# Mutating a nanobody against a bacterial cupin

The target is a bacterial protein with a conserved cupin 2 barrel domain, and the sequence shown may be only one domain of it.

Target sequence: MTDWSNKMIEETIHRRGTTVVRRPVLAPGEAMRWHRDPYHRVSVIFKGDVLAIEYRDVLPRKHISVTPRQVDWDEPSDRIHRAVNVGDGPYEEITVFFLAHPDDVPQPDAP

The binder is a nanobody (VHH) of 119 residues.

Starting sequence: EVQLVESGGGLVQAGGSLRLSCAASGFTVSSVDMGWYRQAPGKQRVVVASILKTGSTFYPDSVKGRFTISRDNAKNTVYLQMNSLKPEDTAVYYCAKDTNSGFNPRFHWGQGTQVTVSS

Co-folded model of the target and the binder:
Amino acid sequence: MTDWSNKMIEETIHRRGTTVVRRPVLAPGEAMRWHRDPYHRVSVIFKGDVLAIEYRDVLPRKHISVTPRQVDWDEPSDRIHRAVNVGDGPYEEITVFFLAHPDDVPQPDAP
Amino acid sequence: EVQLVESGGGLVQAGGSLRLSCAASGFTVSSVDMGWYRQAPGKQRVVVASILKTGSTFYPDSVKGRFTISRDNAKNTVYLQMNSLKPEDTAVYYCAKDTNSGFNPRFHWGQGTQVTVSS
């Protein structure tokens, strides 16, 4: 039995060579895990309206708007962060990561 | 060049009100997500109000119902109305925009305006 109903959904839906595709889904109030993003990535938003972005360091939490069909290019960063769905409905994205090596972890944990 | 200039801070008695202004230049305030932040001595800077491109607003519980963020697009200015002020609201208040709407921050900060609430 897998008890994923109490946690955000996060799945790798494709991996080939240095390209990884992931699909995080957040219910209202859910957060992604604390992580770094050391690789370039392109995100397509499927569902959502607002996220809070939280940082482990001195940077303050911020709120960003997100809309369906929004496409974001994000640059690599060592900054530890996470997204929290502070909207009233589900948040869903699909993100393509461009790794340096096939065995790299696209979003290393940084608890 | 992006510039943000905060004004309207000062000394006020507990229970009083202040209205802060953030005059922006180099960008349009309605085209980005913006916020008011504060930093008390020895504390980290924290968000106290956000206004999104969409017009939606968000507040932490500590100020909800007392603080109101708004904008005047004709003046390219963002405001923070602060009511029922408490000594714990004493801080330097900063207006900010985020240059990058994604997860990586590119905050542009103003110089800040001091708010002091005496008991």

The site centers on the target strand running from K62 to S65 and the preceding loop with L59 and P60. Around them lie V50, L51, I53 and Y55, along with the acidic D72, D74 and E93. Numbering is sequential along each chain and follows no antibody scheme. All structures and binding changes here come from computation, and none has been measured.

## D to Y at position 33, F to E at position 58

What happens when the starting nanobody takes D to Y at position 33, in CDR1, and F to E at position 58, in CDR2?

The pair is computed to be strongly unfavorable. Originally, D33 hydrogen-bonds to target S65 and rests against I64, while F58 covers target V50 and H63. The mutant cannot be placed reliably. Added bulk at 33 or a charge beside target V50 could each be responsible.

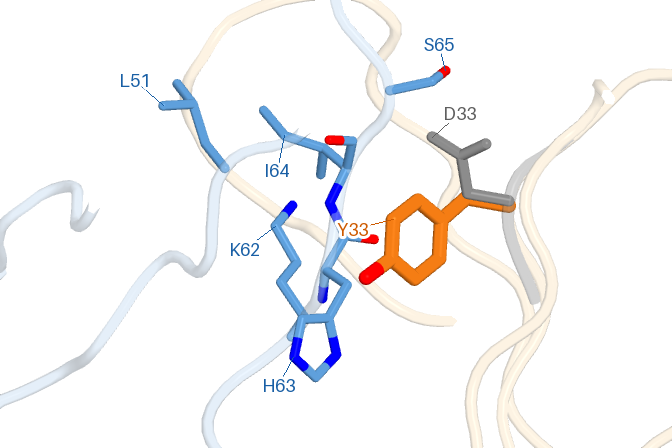
D to Y at position 33 is overlaid on the earlier pose, with the old side chain gray, the new one orange and target residues including I64 and S65 blue. Each close-up shows one of several predicted models, with close polar atoms joined by dashes; some don't hold up in repeat predictions, and the text doesn't count them.

## F to Y at position 103

Does adding a hydroxyl in CDR3, with F to Y at position 103, matter?

The mutation is computed to be neutral. Y103 still touches target I53 and A83 and trades L51 for H81. Its backbone hydrogen bonds to target Y55 and D74 disappear, as does binder N104's bond to target E75, so these appear dispensable here.

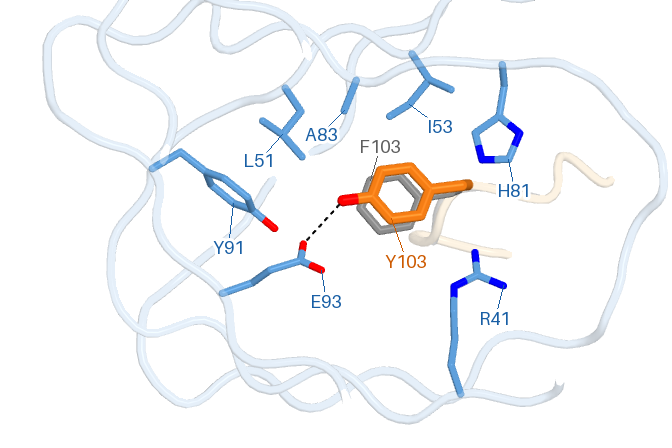
F to Y at position 103 is shown with target L51, I53, H81 and A83.

## F to T at position 58

How does F to T at position 58 fare on its own?

It is computed to be strongly unfavorable. The ring that lies on target V50 and H63 gives way to a small polar side chain, and no dependable binding pose remains. This patch probably needs a nonpolar partner.

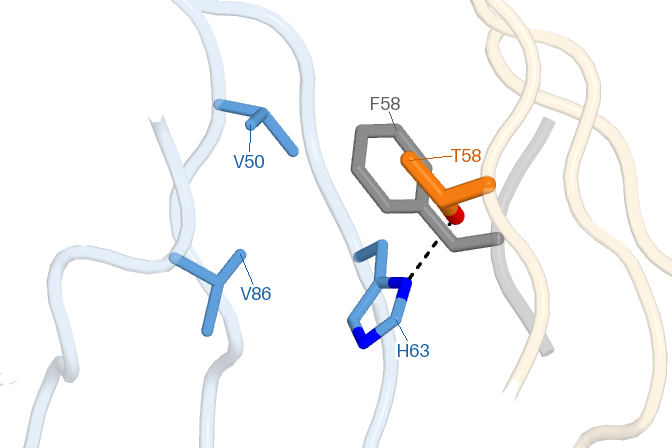
F to T at position 58 appears beside target V50, H63 and V86.

## P to A at position 105

What follows from P to A at position 105, in CDR3?

This mutant is computed to be favorable and becomes the running best. P105 contacts target Y55, L59 and R79, whereas A105 keeps only Y55, and binder F103 loses its backbone bond to target D74. These losses do not explain the gain, though removing the proline ring may let the loop relax.

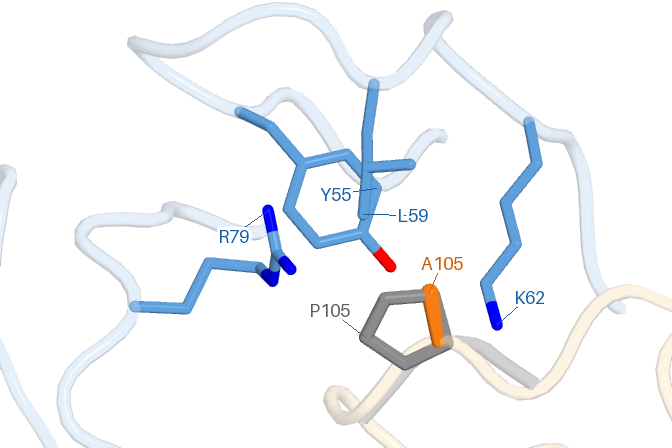
P to A at position 105 is drawn with target Y55, L59 and R79.

## A to L at position 105

With alanine in place, what does A to L at position 105 do?

Leucine is computed to be strongly unfavorable. A105 sits against target Y55, but the mutant has no trustworthy pose. Since both alanine and proline fit, leucine's longer, branched side chain may simply lack room.

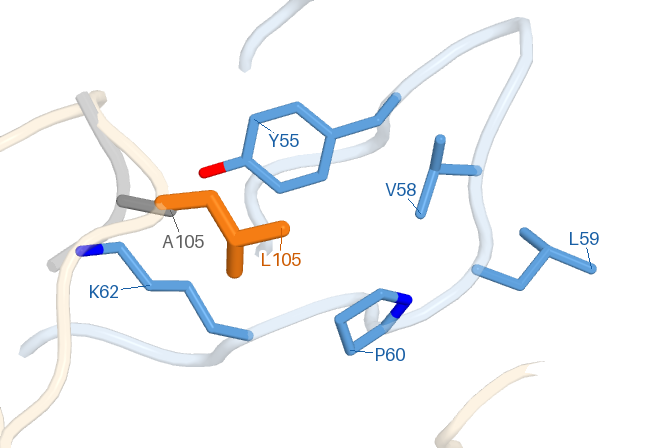
A to L at position 105 is shown near target Y55, L59 and P60.

## F to I at position 58

What is the effect of F to I at position 58?

The mutation is computed to be favorable, so I58 joins A105 in the running best. Isoleucine meets the same target residues as phenylalanine, V50 and H63, so the contacts alone do not explain the gain. Set beside threonine, which is also branched but polar, it suggests that hydrophobic character matters and a ring is unnecessary.

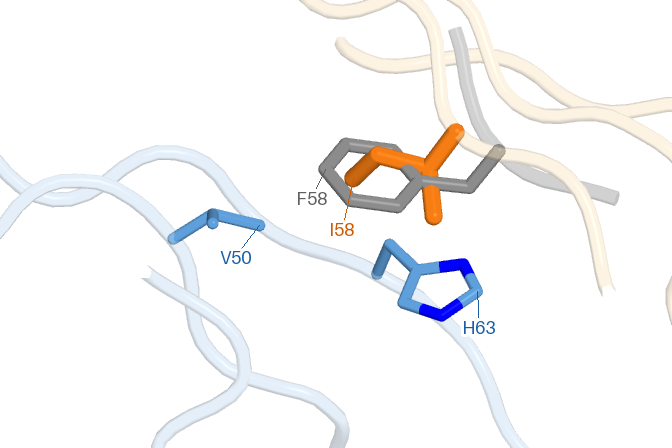
F to I at position 58 appears with target V50 and H63.

## D to Q at position 98, F to Y at position 107

How does the design respond to D to Q at position 98 with F to Y at position 107, both in CDR3?

Together they are computed to be neutral and are not kept. Q98 stays against target K62 but exchanges the salt bridge for a hydrogen bond to the H63 backbone. Y107 retains contact with target L59, P60 and K62 and adds a bond to the P60 backbone. The gains may offset the lost charge pair.

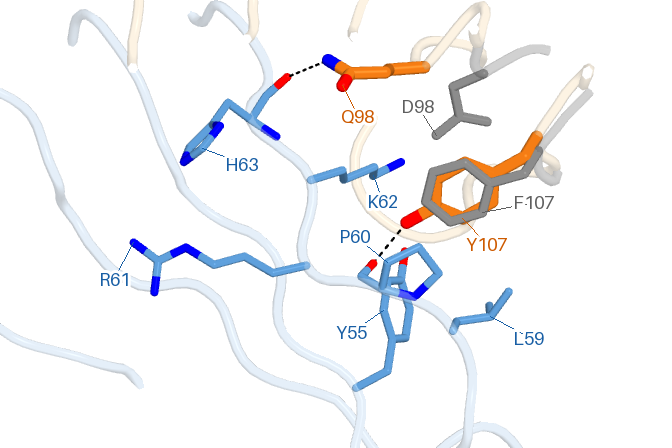
D to Q at position 98 and F to Y at position 107 are shown with target L59, P60, K62 and H63.

## N to D at position 100, G to A at position 102

What comes of pairing N to D at position 100 with G to A at position 102, in the same loop?

Binding is computed to be essentially unchanged. N100 only grazes target K62, and D100 has no lasting contact. A102 makes a backbone hydrogen bond to K62, which glycine merely brushes. Binder F107 gains contact with target Y55 while F103 loses its bond there, apparently an even exchange.

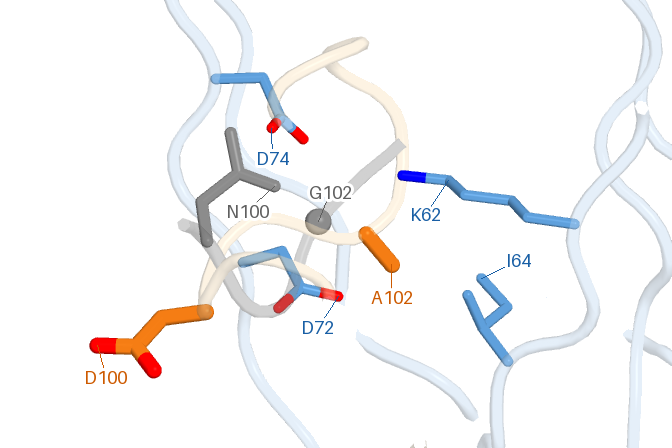
N to D at position 100 and G to A at position 102 appear with target K62, I64, D72 and D74.

## D to Q at position 33

How does the single mutation D to Q at position 33 turn out?

It is computed to be strongly unfavorable. D33 nestles against target I64 and S65, hydrogen-bonding to both the backbone and side chain of S65. With glutamine, the model finds no convincing pose. Extra length or lost charge could spoil this close fit.

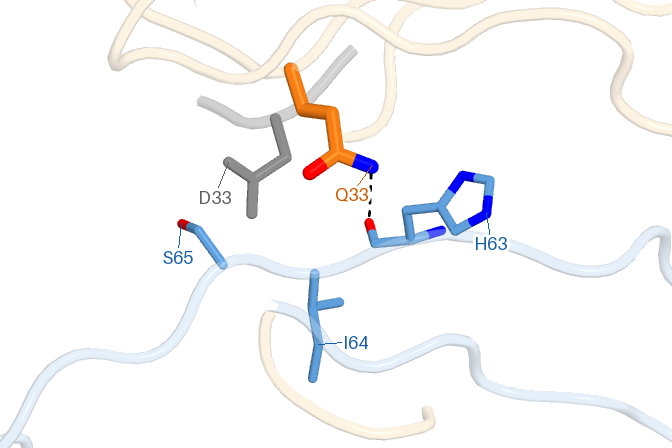
D to Q at position 33 is drawn beside target H63, I64 and S65.

## S to T at position 50, F to A at position 103

What if S to T at position 50, in CDR2, accompanies F to A at position 103?

The combination is computed to be neutral. T50 preserves serine's packing and hydrogen bond with target H63, although binder L52 loses touch with H63. A103 gives up target L51 and I53 and the backbone bonds to Y55 and D74, touching H81 instead. The ring at 103 seems inessential, at least alongside T50.

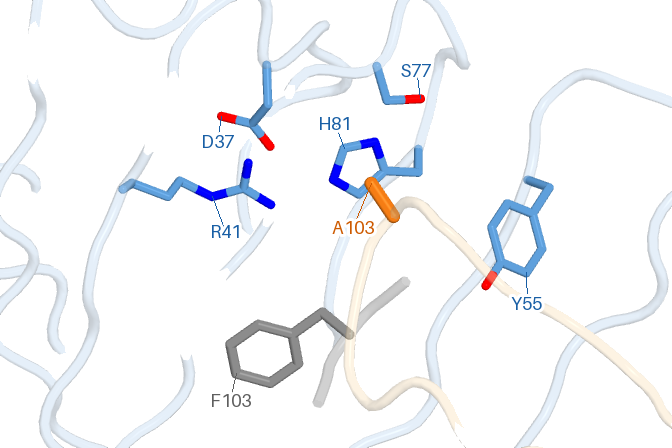
F to A at position 103 is shown with target R41, Y55 and H81, the old binder superimposed on the new pose.

## G to K at position 102

Does a positive charge, from G to K at position 102, shift predicted binding?

The mutation is computed to be neutral, and glycine stays. Where G102 only skims the surface, K102 forms salt bridges with target D72 and E93, hydrogen-bonds to Y91, lies against I64 and bonds through its backbone to K62 and D74. Binder S101 also bonds to target D74, while F103 loses target L51. The cost of desolvating and ordering lysine may cancel the new contacts.

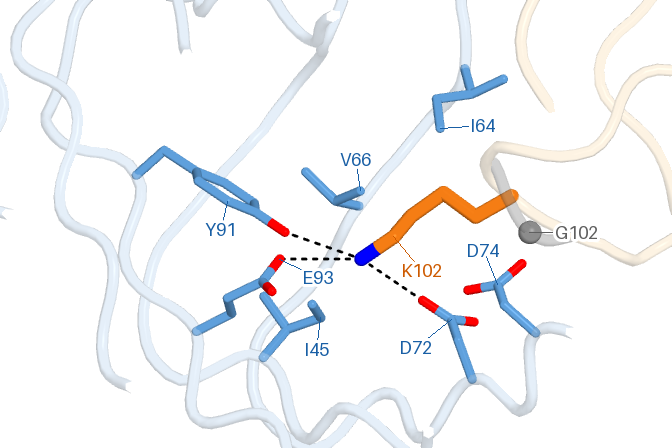
G to K at position 102 appears among target I64, D72, D74, Y91 and E93.

## D to N at position 33, I to V at position 58

Where do D to N at position 33 and I to V at position 58 leave the design?

This mutant is computed to be level with the running best. N33 loses the hydrogen bonds to target S65 and makes only glancing contact, while V58 keeps target H63 but not V50. Binder N100 gains a backbone bond to target K62, and N104 loses its bond to target E75. Asparagine is tolerated here, unlike glutamine earlier, suggesting that length matters more than charge at 33.

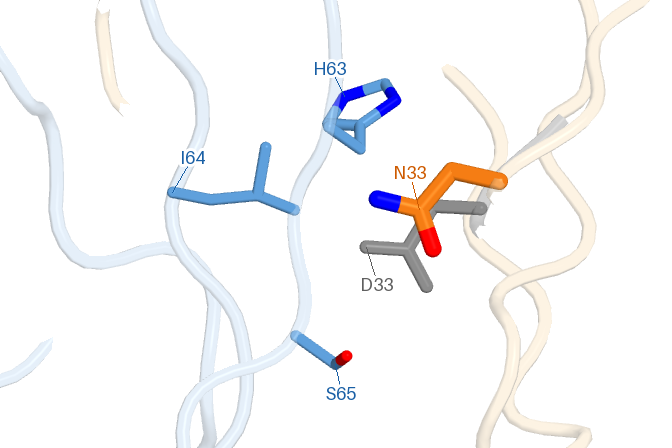
D to N at position 33 is shown next to target H63, I64 and S65.

## D to E at position 98

What does lengthening an acid, with D to E at position 98, do?

The effect is computed to be negligible. E98 still leans on target K62 but loses the salt bridge, and binder N104 loses its bond to target E75. As with Q98, the salt bridge looks dispensable.

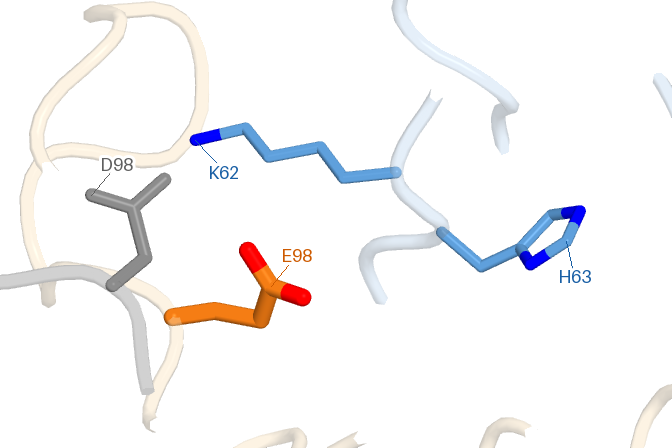
D to E at position 98 is drawn with target K62 and H63.

## L to S at position 52

How does L to S at position 52, in CDR2, affect the complex?

Serine is computed to be strongly unfavorable. L52 spans target V50, H63, I64 and S65, and without it the nanobody has no reliable placement. A small hydroxyl side chain probably cannot replace that broad nonpolar cover.

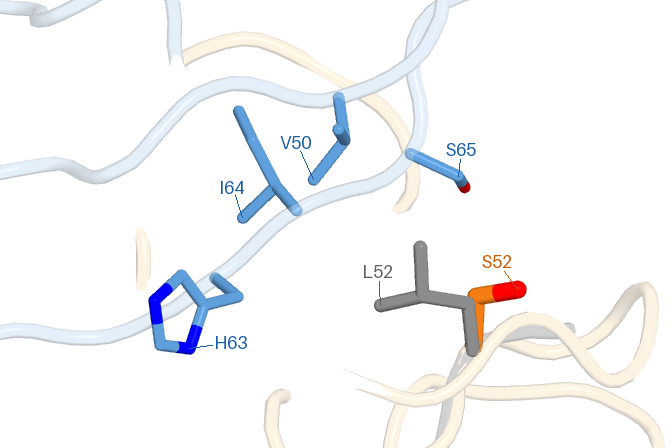
L to S at position 52 is overlaid on the earlier pose, with target V50, H63, I64 and S65.

## G to E at position 102

What about a negative charge, from G to E at position 102?

This mutation is computed to be neutral. Like glycine, E102 makes little contact, just brushing target D74. Binder F103 loses its hold on target L51, I53 and Y55, while binder S101 and F107 pick up target D74 and Y55, respectively. The loop seems able to rearrange around either charge.

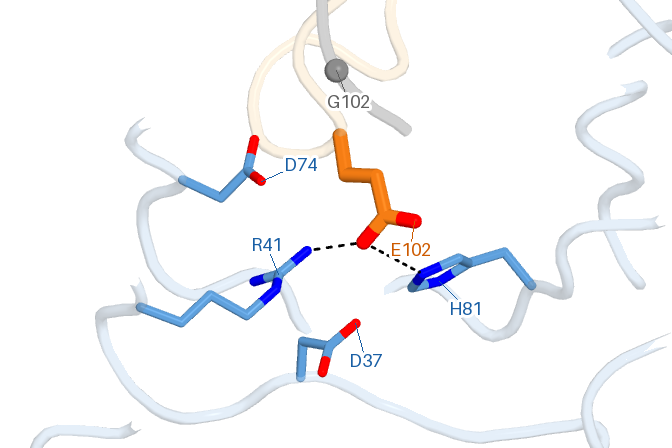
G to E at position 102 appears with target R41, D74 and H81, the old binder superimposed on the new pose.

## I to V at position 58, F to R at position 103

What results from I to V at position 58 together with F to R at position 103?

The pair is computed to be favorable, and both join A105 in the running best. R103 leaves phenylalanine's nonpolar partners, target L51 and I53, to form salt bridges with D72, D74 and E93 and a hydrogen bond with Y91, keeping the backbone bond to Y55. V58 retains target H63 and loses V50. Arginine's broad, charged tip suits an acidic cluster and plausibly explains the gain, but neither mutation is tested alone.

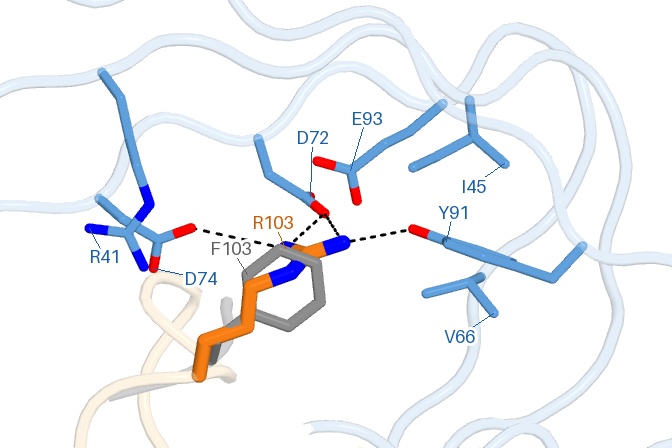
F to R at position 103 is shown with target D72, D74, Y91 and E93.

## D to E at position 33, K to L at position 53

How do D to E at position 33 and, in CDR2, K to L at position 53 fare together?

They are computed to be strongly unfavorable. E33 still hydrogen-bonds to target S65 but loses the bond to its backbone and the packing against I64 and S65. L53 cannot supply lysine's hydrogen bond to S65. A looser grip on this serine is a likely cause, and either mutation could contribute.

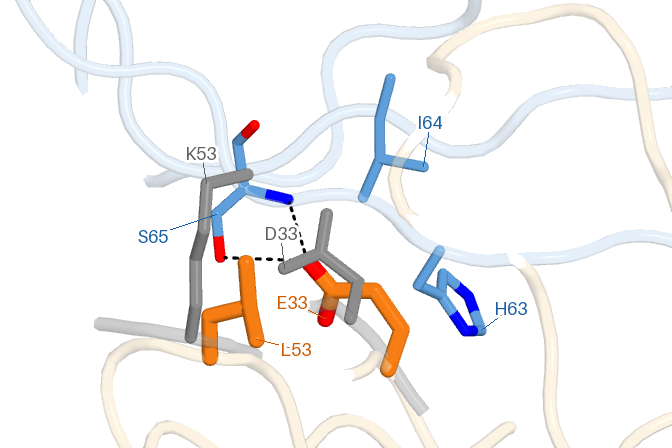
D to E at position 33 and K to L at position 53 appear with target H63, I64 and S65.

## S to G at position 50

What happens with S to G at position 50?

Glycine is computed to be strongly unfavorable. S50 touches and hydrogen-bonds to target H63, and the mutant's pose is uncertain. Threonine keeps both interactions and is tolerated in its pair, so the hydroxyl probably matters, although glycine's flexibility could also play a part.

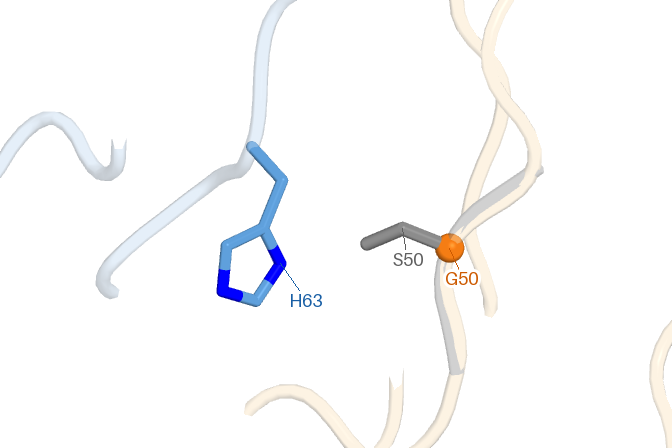
S to G at position 50 is overlaid on the earlier pose beside target H63.

## K to R at position 53, R to N at position 106

Does K to R at position 53, with R to N at position 106 in CDR3, make a difference?

The pair is computed to be neutral and is not kept. R53 hydrogen-bonds to target S65 as lysine does, and neither residue at 106 engages the target consistently. Binder S101 gains a bond to target D74 without evident benefit.

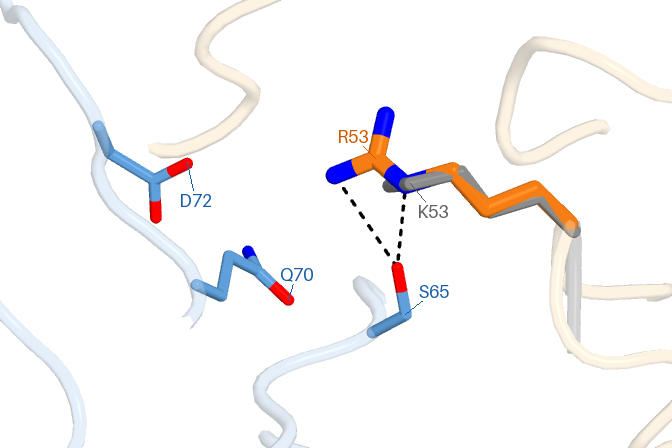
K to R at position 53 is drawn with target S65, Q70 and D72.

## The final design and what the target wants

The overall best carries I58's successor V58, along with R103 and A105. Taken together, these mutations are computed to be strongly favorable relative to the start, and the interface is predicted with confidence.

Final sequence: EVQLVESGGGLVQAGGSLRLSCAASGFTVSSVDMGWYRQAPGKQRVVVASILKTGSTVYPDSVKGRFTISRDNAKNTVYLQMNSLKPEDTAVYYCAKDTNSGRNARFHWGQGTQVTVSS

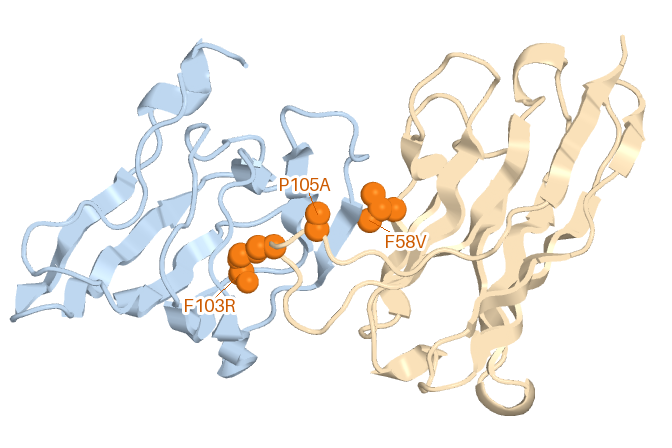
The whole final complex shows the target in pale blue and the binder in pale orange, with side chains that differ from the start as orange spheres.

The predictions favor a close fit along target H63 to S65, where binder positions 33, 50, 52 and 58 appear to carry the interface. That means a short aspartate or perhaps asparagine at 33, a small hydroxyl side chain at 50, leucine at 52, and isoleucine or valine at 58. A hydrogen-bond donor at 53 complements target S65, while binder Y37, F107 and W109 surround target P60.

In CDR3, the predictions favor alanine at 105 and, alongside V58, arginine at 103 facing the target's acidic cluster. Positions 98, 100, 102 and 106 accept the substitutions tried without improving, even where contacts are added. The predictions argue against longer side chains at 33, glycine at 50, small polar residues at 52 or 58, and leucine-sized bulk at 105.